# Fitting a minibinder to a HAD family phosphatase

Target, from Pseudostreptobacillus hongkongensis: MLYGIKLAIFDMDGLIFDSENLYVNTFPKIFKKYGHNLNKEQVVKTLGKNHKSVREYYTAEFPNIDFDLVNNELMTELINSSNNGNLNMKIGVIELLEYLKVKNIKLAIASSSKREMIELYTKNANIFEYFDYIISGEDIVNSKPDPEIFIKAMKYFNISPKETIIFEDSFNGIIAANKSGAFPIMIPDILVPTEEIRNLTWKVFDNLLDFINECERI

Starting binder: MTFREAVEEFERTGRLPGVTAESLILALVAWRLEAERRLAGESPAERRRIYREAPREFLAMRRELDR

Predicted complex (target, then binder):
């Protein structure tokens, strides 16, 4: 699978870190503190959407909510989880980063999250130094499913889409990766791929270890 | 050499003669895939070993191989 690959680009939330499960489990509790009943299914509907779309959803569904207050409280809980060692890496992350490094493949993060969060999570997990480049949602105009974030990462390295593999867990991330012309690998987290998403994806694996195992097959 | 054999040898001697970085990575992958199949019903302590401690053990050995 890695023949001719020079760059691997990683999404962060739900791919490297189990942060989307933390979000789905935490946001309802925060809403309940302020007298609002948010269920997990409603939170799941917002996964992979840009910040503007997420805000519009919650403001429409809960017109009396102070969204900035509840969102800031969520961000605080995510930061505390990272600092306290309660934000887990997904299975196979260390193995894959090491595997790609010994194959001289460049490593980048392309995440919609703020740079501060990307650096905090990766430094707390002792994986920051694996990545040759980090691009955040702050560095782009057009969020996923627009391919901009991946195209900018490839341009930084001067590496073509045909030499690039992209690891994603989200529908919008897979659409963006496909539109970039690179090779999308999906590792589903919360949302299972639809037939449409499978058709946009080079291959789907249950976890990153299964990807490594497939690379070692003839 | 299995991943657990490599850990035991490294703990005893501080060295892994004849072990490459790639072979150690693949040993870790094989061990974690097999352990994942066994984990149905395993204790919290063994789950912590597999998911949290093994990467740290691997990285200590990996640093020796970079010498």
């Amino acid at each position: 699978m890695l023949y001719g690959i020079k760059l691997a680009i990683f999404d962060m939330d739900g791919l490297i870190f189990d942060s989307e499960n933390l979000y789905v489990n935490t946001f309802p509790k925060i809403f309940k503190k302020y007298g609002h009943n948010l269920n997990k299914e409603q939170v799941v509907k917002t996964l992979g959407k840009n910040h503007k779309s997420v805000r519009e959803y919650y403001t429409a569904e809960f017109p009396n909510i102070d969204f900035d207050l509840v969102n800031n409280e969520l961000m605080t809980e995510l930061i505390n989880s990272s600092n306290n060692g309660n934000l887990n890496m997904k299975i196979g992350v260390i193995e894959l980063l090491e595997y790609l490094k010994v194959k001289n493949i460049k490593l980048a993060i392309a995440s919609s999250s703020k740079r501060e969060m990307i650096e905090l999570y990766t430094k707390n997990a002792n994986i920051f130094e694996y990545f040759d480049y980090i691009i955040s949602g702050e560095d782009i105009v057009n969020s996923k499913p627009d391919p901009e974030i991946f195209i900018k990462a490839m341009k930084y390295f001067n590496i073509s889409p045909k030499e690039t593999i992209i690891f994603e867990d989200s529908f919008n991330g897979i659409i963006a990766a496909n539109k970039s012309g690179a090779f999308p690998i999906m590792i589903p987290d919360i949302l299972v791929p639809t037939e449409e998403i499978r058709n946009l994806t080079w291959k789907v694996f249950d976890n990153l270890l299964d990807f490594i195992n497939e690379c070692e097959r003839i | 050499m299995t991943f657990r054999e490599a850990v035991e040898e490294f703990e005893r001697t501080g060295r892994l003669p004849g072990v490459t970085a790639e072979s150690l990575i693949l040993a870790l992958v094989a061990w974690r895939l097999e352990a994942e199949r066994r984990l149905a019903g395993e204790s919290p302590a063994e789950r912590r070993r597999i998911y949290r401690e093994a990467p740290r053990e691997f990285l200590a050995m990996r640093r020796e191989l970079d010498r």

The site combines the target's helical stretches Ile94–Lys103 and Leu209–Glu216 with nearby loops, mixing hydrophobic side chains with mostly acidic charges. The 67-residue binder meets it with helices 2 and 3; every residue numbered above 67 here is the target's. All structures and binding outcomes are a model's predictions, not measurements. Each mutant is made from, and compared with, the running best.

## The two contact helices

Q: What does Glu36Tyr/Arg62His, in helices 2 and 3, do?

A: It is predicted to bind worse. Originally, Glu36 rests against Ile91 and Arg62 forms a salt bridge with Glu98. The mutant cannot be placed reliably; shorter, mostly neutral histidine may fail to replace that bridge.

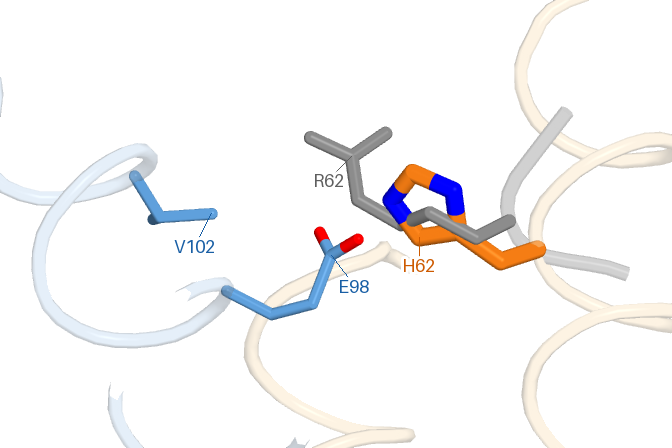
Arg62His near Glu98 and Val102, with the old side chain gray, the new one orange and target residues blue. Each close-up shows one of several predicted models, with close polar atoms joined by dashes; the text follows the consensus of the predictions, so the two can differ.

Q: What about Ala21Leu/Pro55Glu, in the same helices?

A: The modelled interface improves greatly, making this the running best. Ala21 only grazes Val102, whereas leucine packs against it, plausibly burying more hydrophobic surface. Glu55 brushes Ile94 where proline had no steady partner, and Arg32 gains contact with Leu209. Either mutation could contribute.

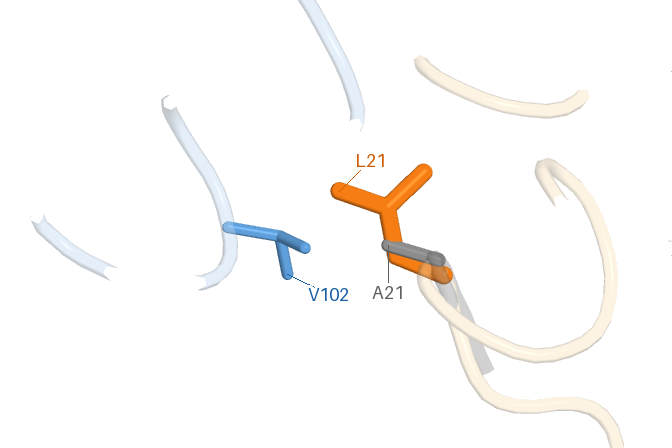
Ala21Leu beside target Val102.

## Along helix 2

Q: How does Leu33Lys/Arg47Lys fare?

A: It is predicted to bind more tightly, and both mutations carry forward. Position 33 keeps its Leu209 contact and trades Asn213 for a salt bridge with Asp210. Lysine's hydrocarbon stem and charged tip seem suited to this mixed surface. Position 47, in helix 3, makes no lasting contact either way.

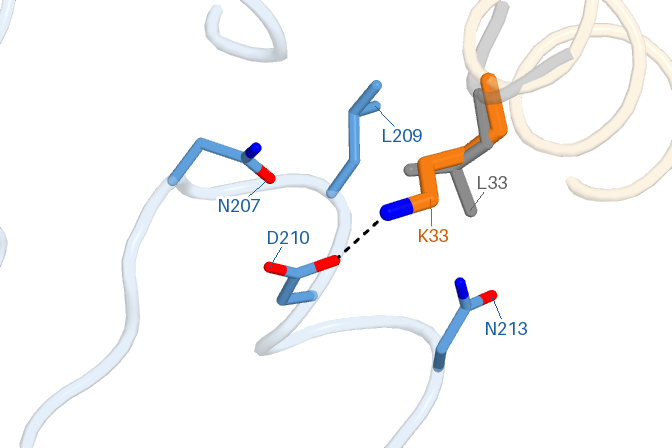
Leu33Lys with target Leu209, Asp210 and Asn213.

Q: What follows from Ile25Leu/Arg32Lys?

A: It underperforms in silico. Position 25 keeps Glu98 and Tyr99 but exchanges Val102 for Glu95. Lys32 retains arginine's bridge to Glu95 while losing Ile91 and Leu209. Both conservative swaps appear to sacrifice hydrophobic packing.

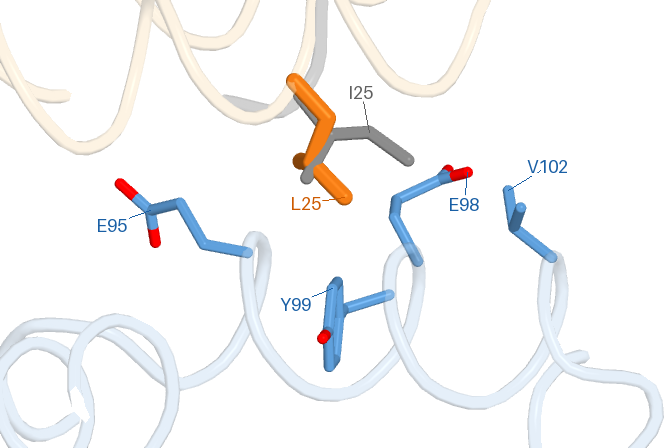
Ile25Leu among target Glu95, Glu98, Tyr99 and Val102.

Q: And Glu9Arg/Arg32His?

A: This mutant outperforms in silico and becomes the running best. His32 preserves the packing against Ile91 and Leu209, with a hydrogen bond replacing the salt bridge to Glu95. Position 9, in helix 1, has no steady target partner. The contacts do not clearly explain the gain.

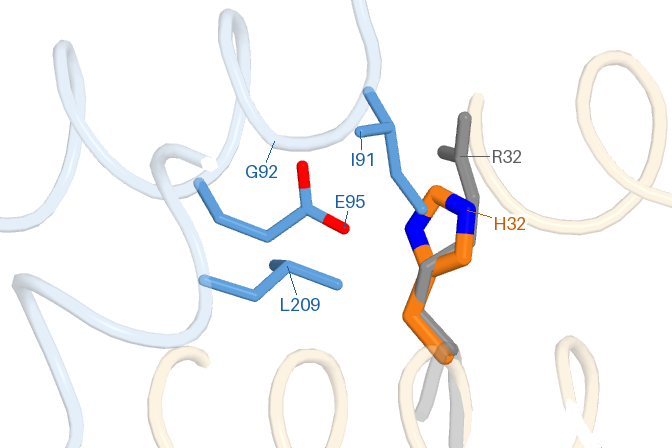
Arg32His with target Ile91, Glu95 and Leu209.

Q: What happens with Glu22Met/Ile25Met?

A: Predicted binding is far weaker, with no dependable placement. In the running best, Glu22 pairs with Lys103, and Ile25 nestles among Glu98, Tyr99 and Val102. The methionines remove a charge and a compact, branched shape, either of which might matter.

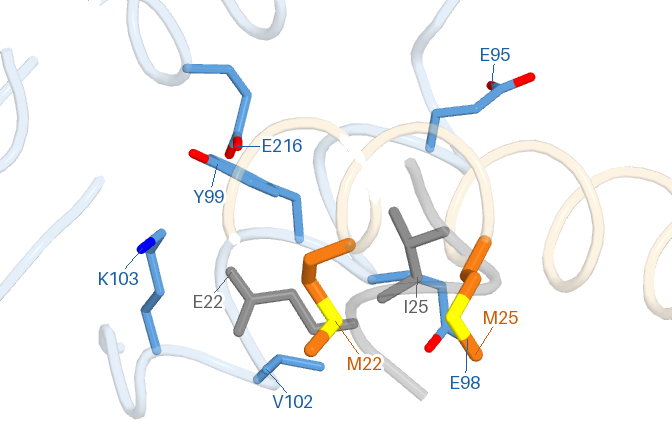
Glu22Met/Ile25Met near target Tyr99, Val102 and Lys103.

## Facing the target's Ile94–Lys103 stretch

Q: What does Glu55Met/Phe58Tyr do in helix 3?

A: Predicted binding is essentially unchanged, so the running best stays. Methionine contacts Ile94, as Glu55 does. Tyrosine keeps phenylalanine's Glu98 contact and adds a hydrogen bond, while Arg52 loses one to the Gly85 backbone, perhaps offsetting it.

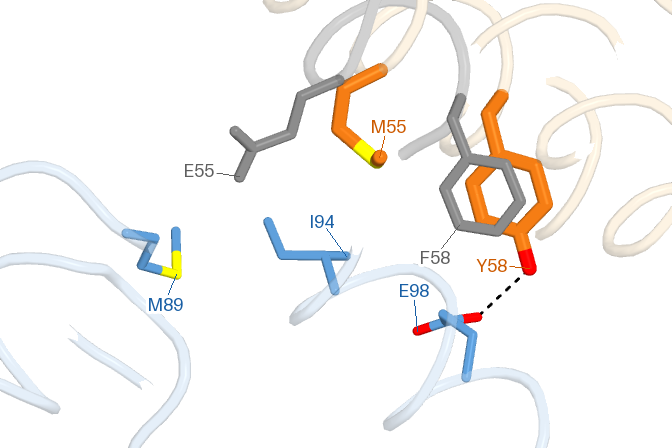
Glu55Met/Phe58Tyr with target Met89, Ile94 and Glu98.

Q: How does Leu26His/Leu28Lys, in helix 2, compare?

A: The modelled interface deteriorates sharply. Leu26 lies against Tyr99 and Glu216; histidine merely skims Glu216. Lys28 adds a salt bridge to leucine's Glu95 contact, but Ile25 loses Val102, and Val29 loses Glu95 and Leu209. The new charge pair apparently cannot repay the lost packing.

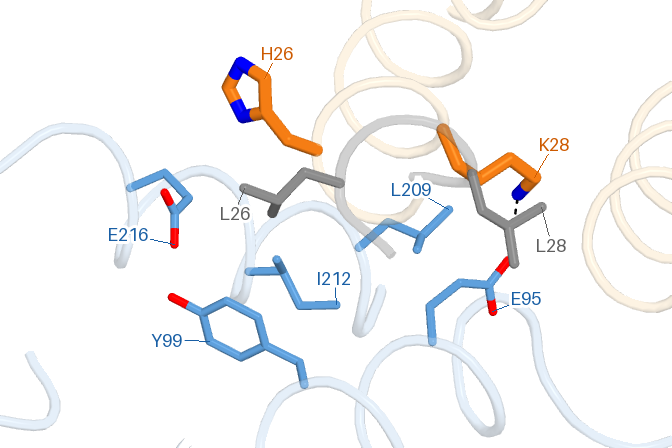
Leu26His/Leu28Lys with target Glu95, Tyr99 and Glu216.

Q: What about Glu22Met/Leu28His?

A: It performs about the same in silico and is not kept. Met22 lies against Tyr99, Val102 and Lys103, giving up the salt bridge but also a possible repulsion from Glu216. His28 still meets Glu95, though Ile25 loses Val102. This tolerance hints that Ile25Met is the costlier half of the earlier methionine pair.

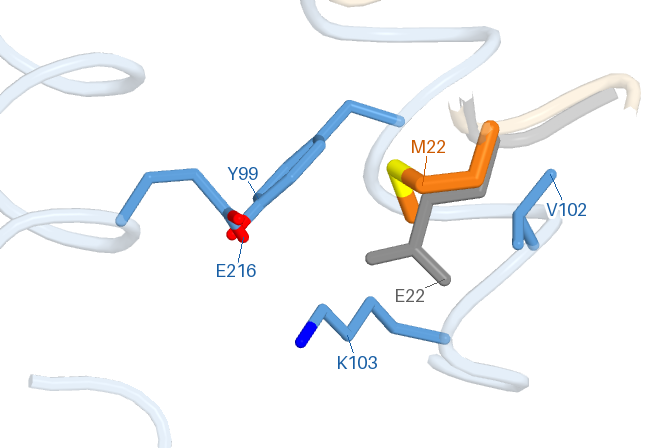
Glu22Met among target Tyr99, Val102, Lys103 and Glu216.

## Around target Glu98

Q: What is the effect of Leu59Ile/Arg62Glu, in helix 3?

A: By the model, it is far less likely to bind, and no convincing complex emerges. Leu59 only brushes Glu98 and Tyr130, whereas Arg62 bridges to Glu98. Reversing that charge probably turns attraction into repulsion.

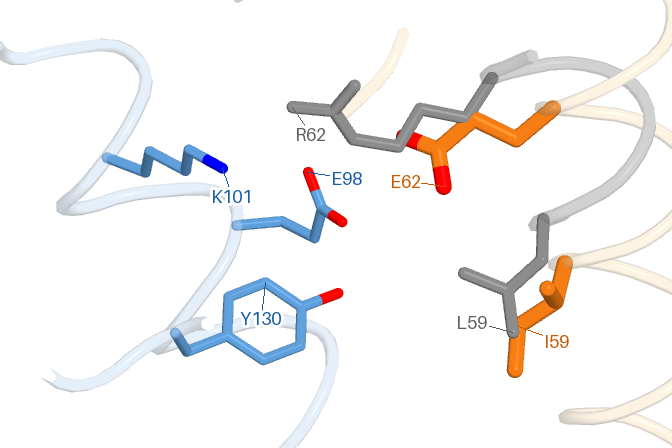
Leu59Ile/Arg62Glu laid onto the running best's pose, near target Glu98, Lys101 and Tyr130.

Q: And Lys33Arg/Arg62Trp?

A: It is predicted to bind much worse. Arg33 hydrogen-bonds to Asn213 and Trp62 leans on Ile94, abandoning the bridges to Asp210 and Glu98. The binder shifts, also separating Leu21 from Val102 and breaking the Glu22–Lys103 pair. The original bridges may help hold it in register.

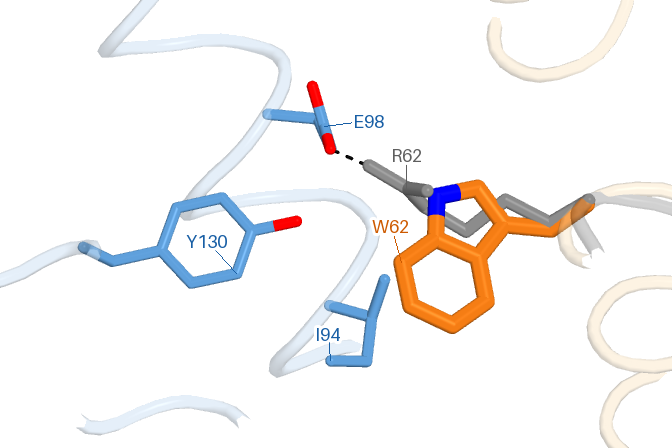
Arg62Trp near target Ile94, Glu98 and Tyr130, with the old binder laid onto the new pose.

Q: How does Glu22Asp/Ile25His, in helix 2, fare?

A: It underperforms severely in silico, leaving its position uncertain. Aspartate has less reach toward Lys103, and a polar ring may fit poorly where isoleucine meets Tyr99 and Val102.

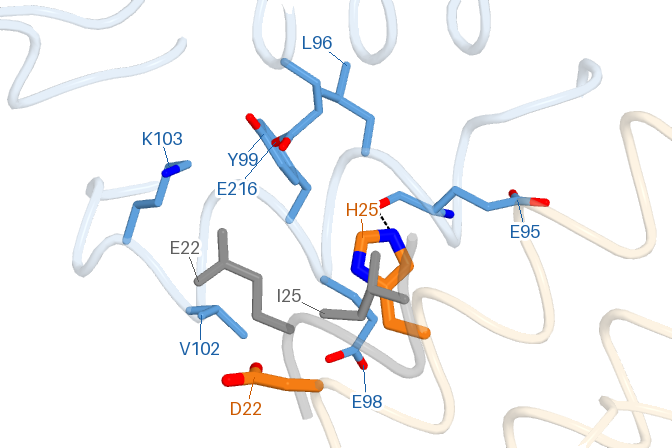
Glu22Asp/Ile25His near target Glu98, Tyr99, Val102 and Lys103.

Q: What does Glu55Leu/Arg62Glu do?

A: The model predicts much weaker binding and finds no trustworthy arrangement. Leucine could in principle suit Ile94, which Glu55 contacts, but an acid again replaces Glu98's positive partner, making repulsion a plausible shared cause.

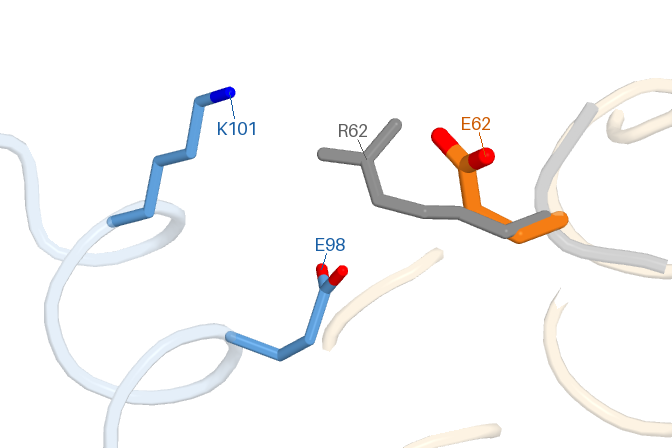
Arg62Glu laid onto the running best's pose, beside target Glu98 and Lys101.

Q: What happens with Leu28Asn/Phe58Leu?

A: The modelled interface deteriorates. Leu28 and Phe58 sit against Glu95 and Glu98 respectively; their smaller replacements only graze Glu95. Val29 and Lys33 also lose Leu209, suggesting that helix 2 loosens despite new contacts from Tyr51 and Leu59.

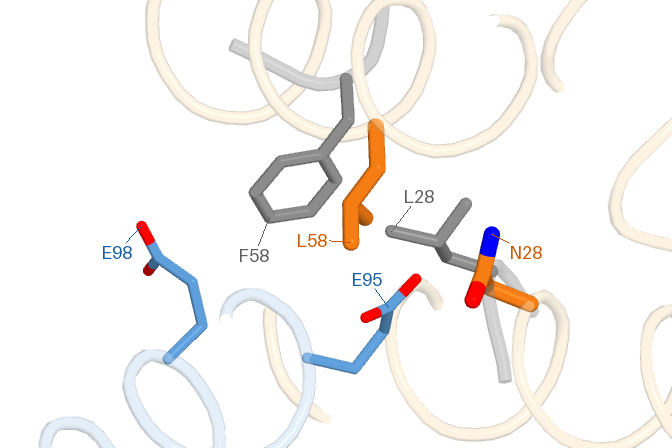
Leu28Asn/Phe58Leu with target Glu95 and Glu98.

Q: How does Ile25Phe/Phe58Met compare?

A: Binding is much less likely by the model, which cannot settle on a placement. Both original residues contact Glu98. Phenylalanine may crowd position 25, while methionine removes a broad ring from 58.

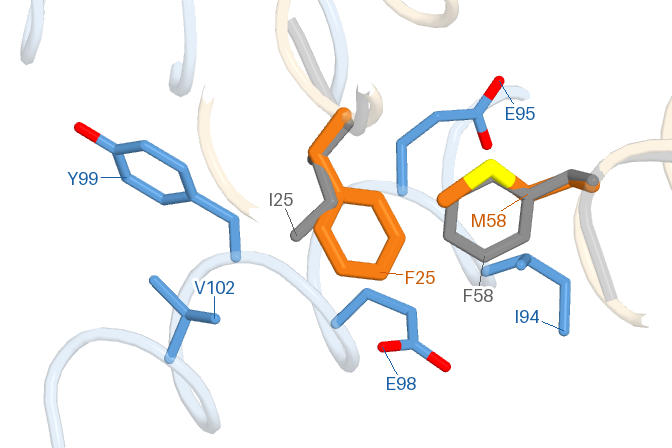
Ile25Phe/Phe58Met laid onto the running best's pose, near target Glu98, Tyr99 and Val102.

## The whole interface

The best design overall carries Glu9Arg/Ala21Leu/Arg32His/Leu33Lys/Arg47Lys/Pro55Glu. It is predicted to bind far better than the start, with a confidently modelled interface.

Final binder: MTFREAVERFERTGRLPGVTLESLILALVAWHKEAERRLAGESPAEKRRIYREAEREFLAMRRELDR

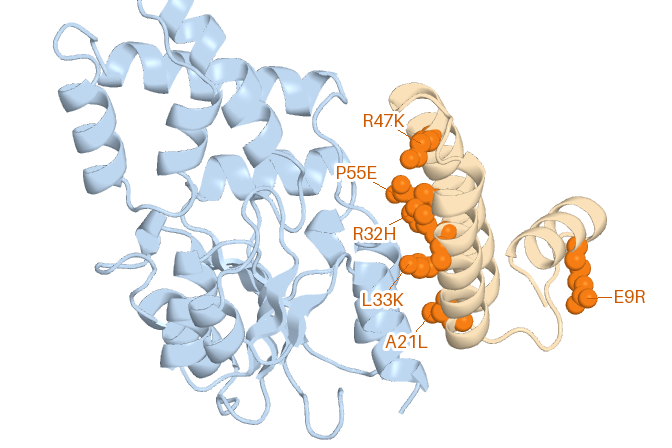
The final complex, with the target pale blue, the binder pale orange and mutated side chains as orange spheres.

The predictions favor a hydrophobic face on helix 2: Leu21 against Val102, Ile25 against Tyr99 and Val102, Leu26 against Tyr99, and Val29 against Leu209 and Ile212. Around it, they favor side chains that both pack and pair with target acids: His32 with Glu95, Lys33 with Asp210, and Arg62 with Glu98. An aromatic ring appears to suit position 58, while 22, 28 and 55 tolerate some variation.

Because the mutations come in pairs, these individual preferences remain inferences. The predictions argue against replacing Ile25 or Arg62, putting a polar residue at 26, or gaining a salt bridge at the expense of hydrophobic packing.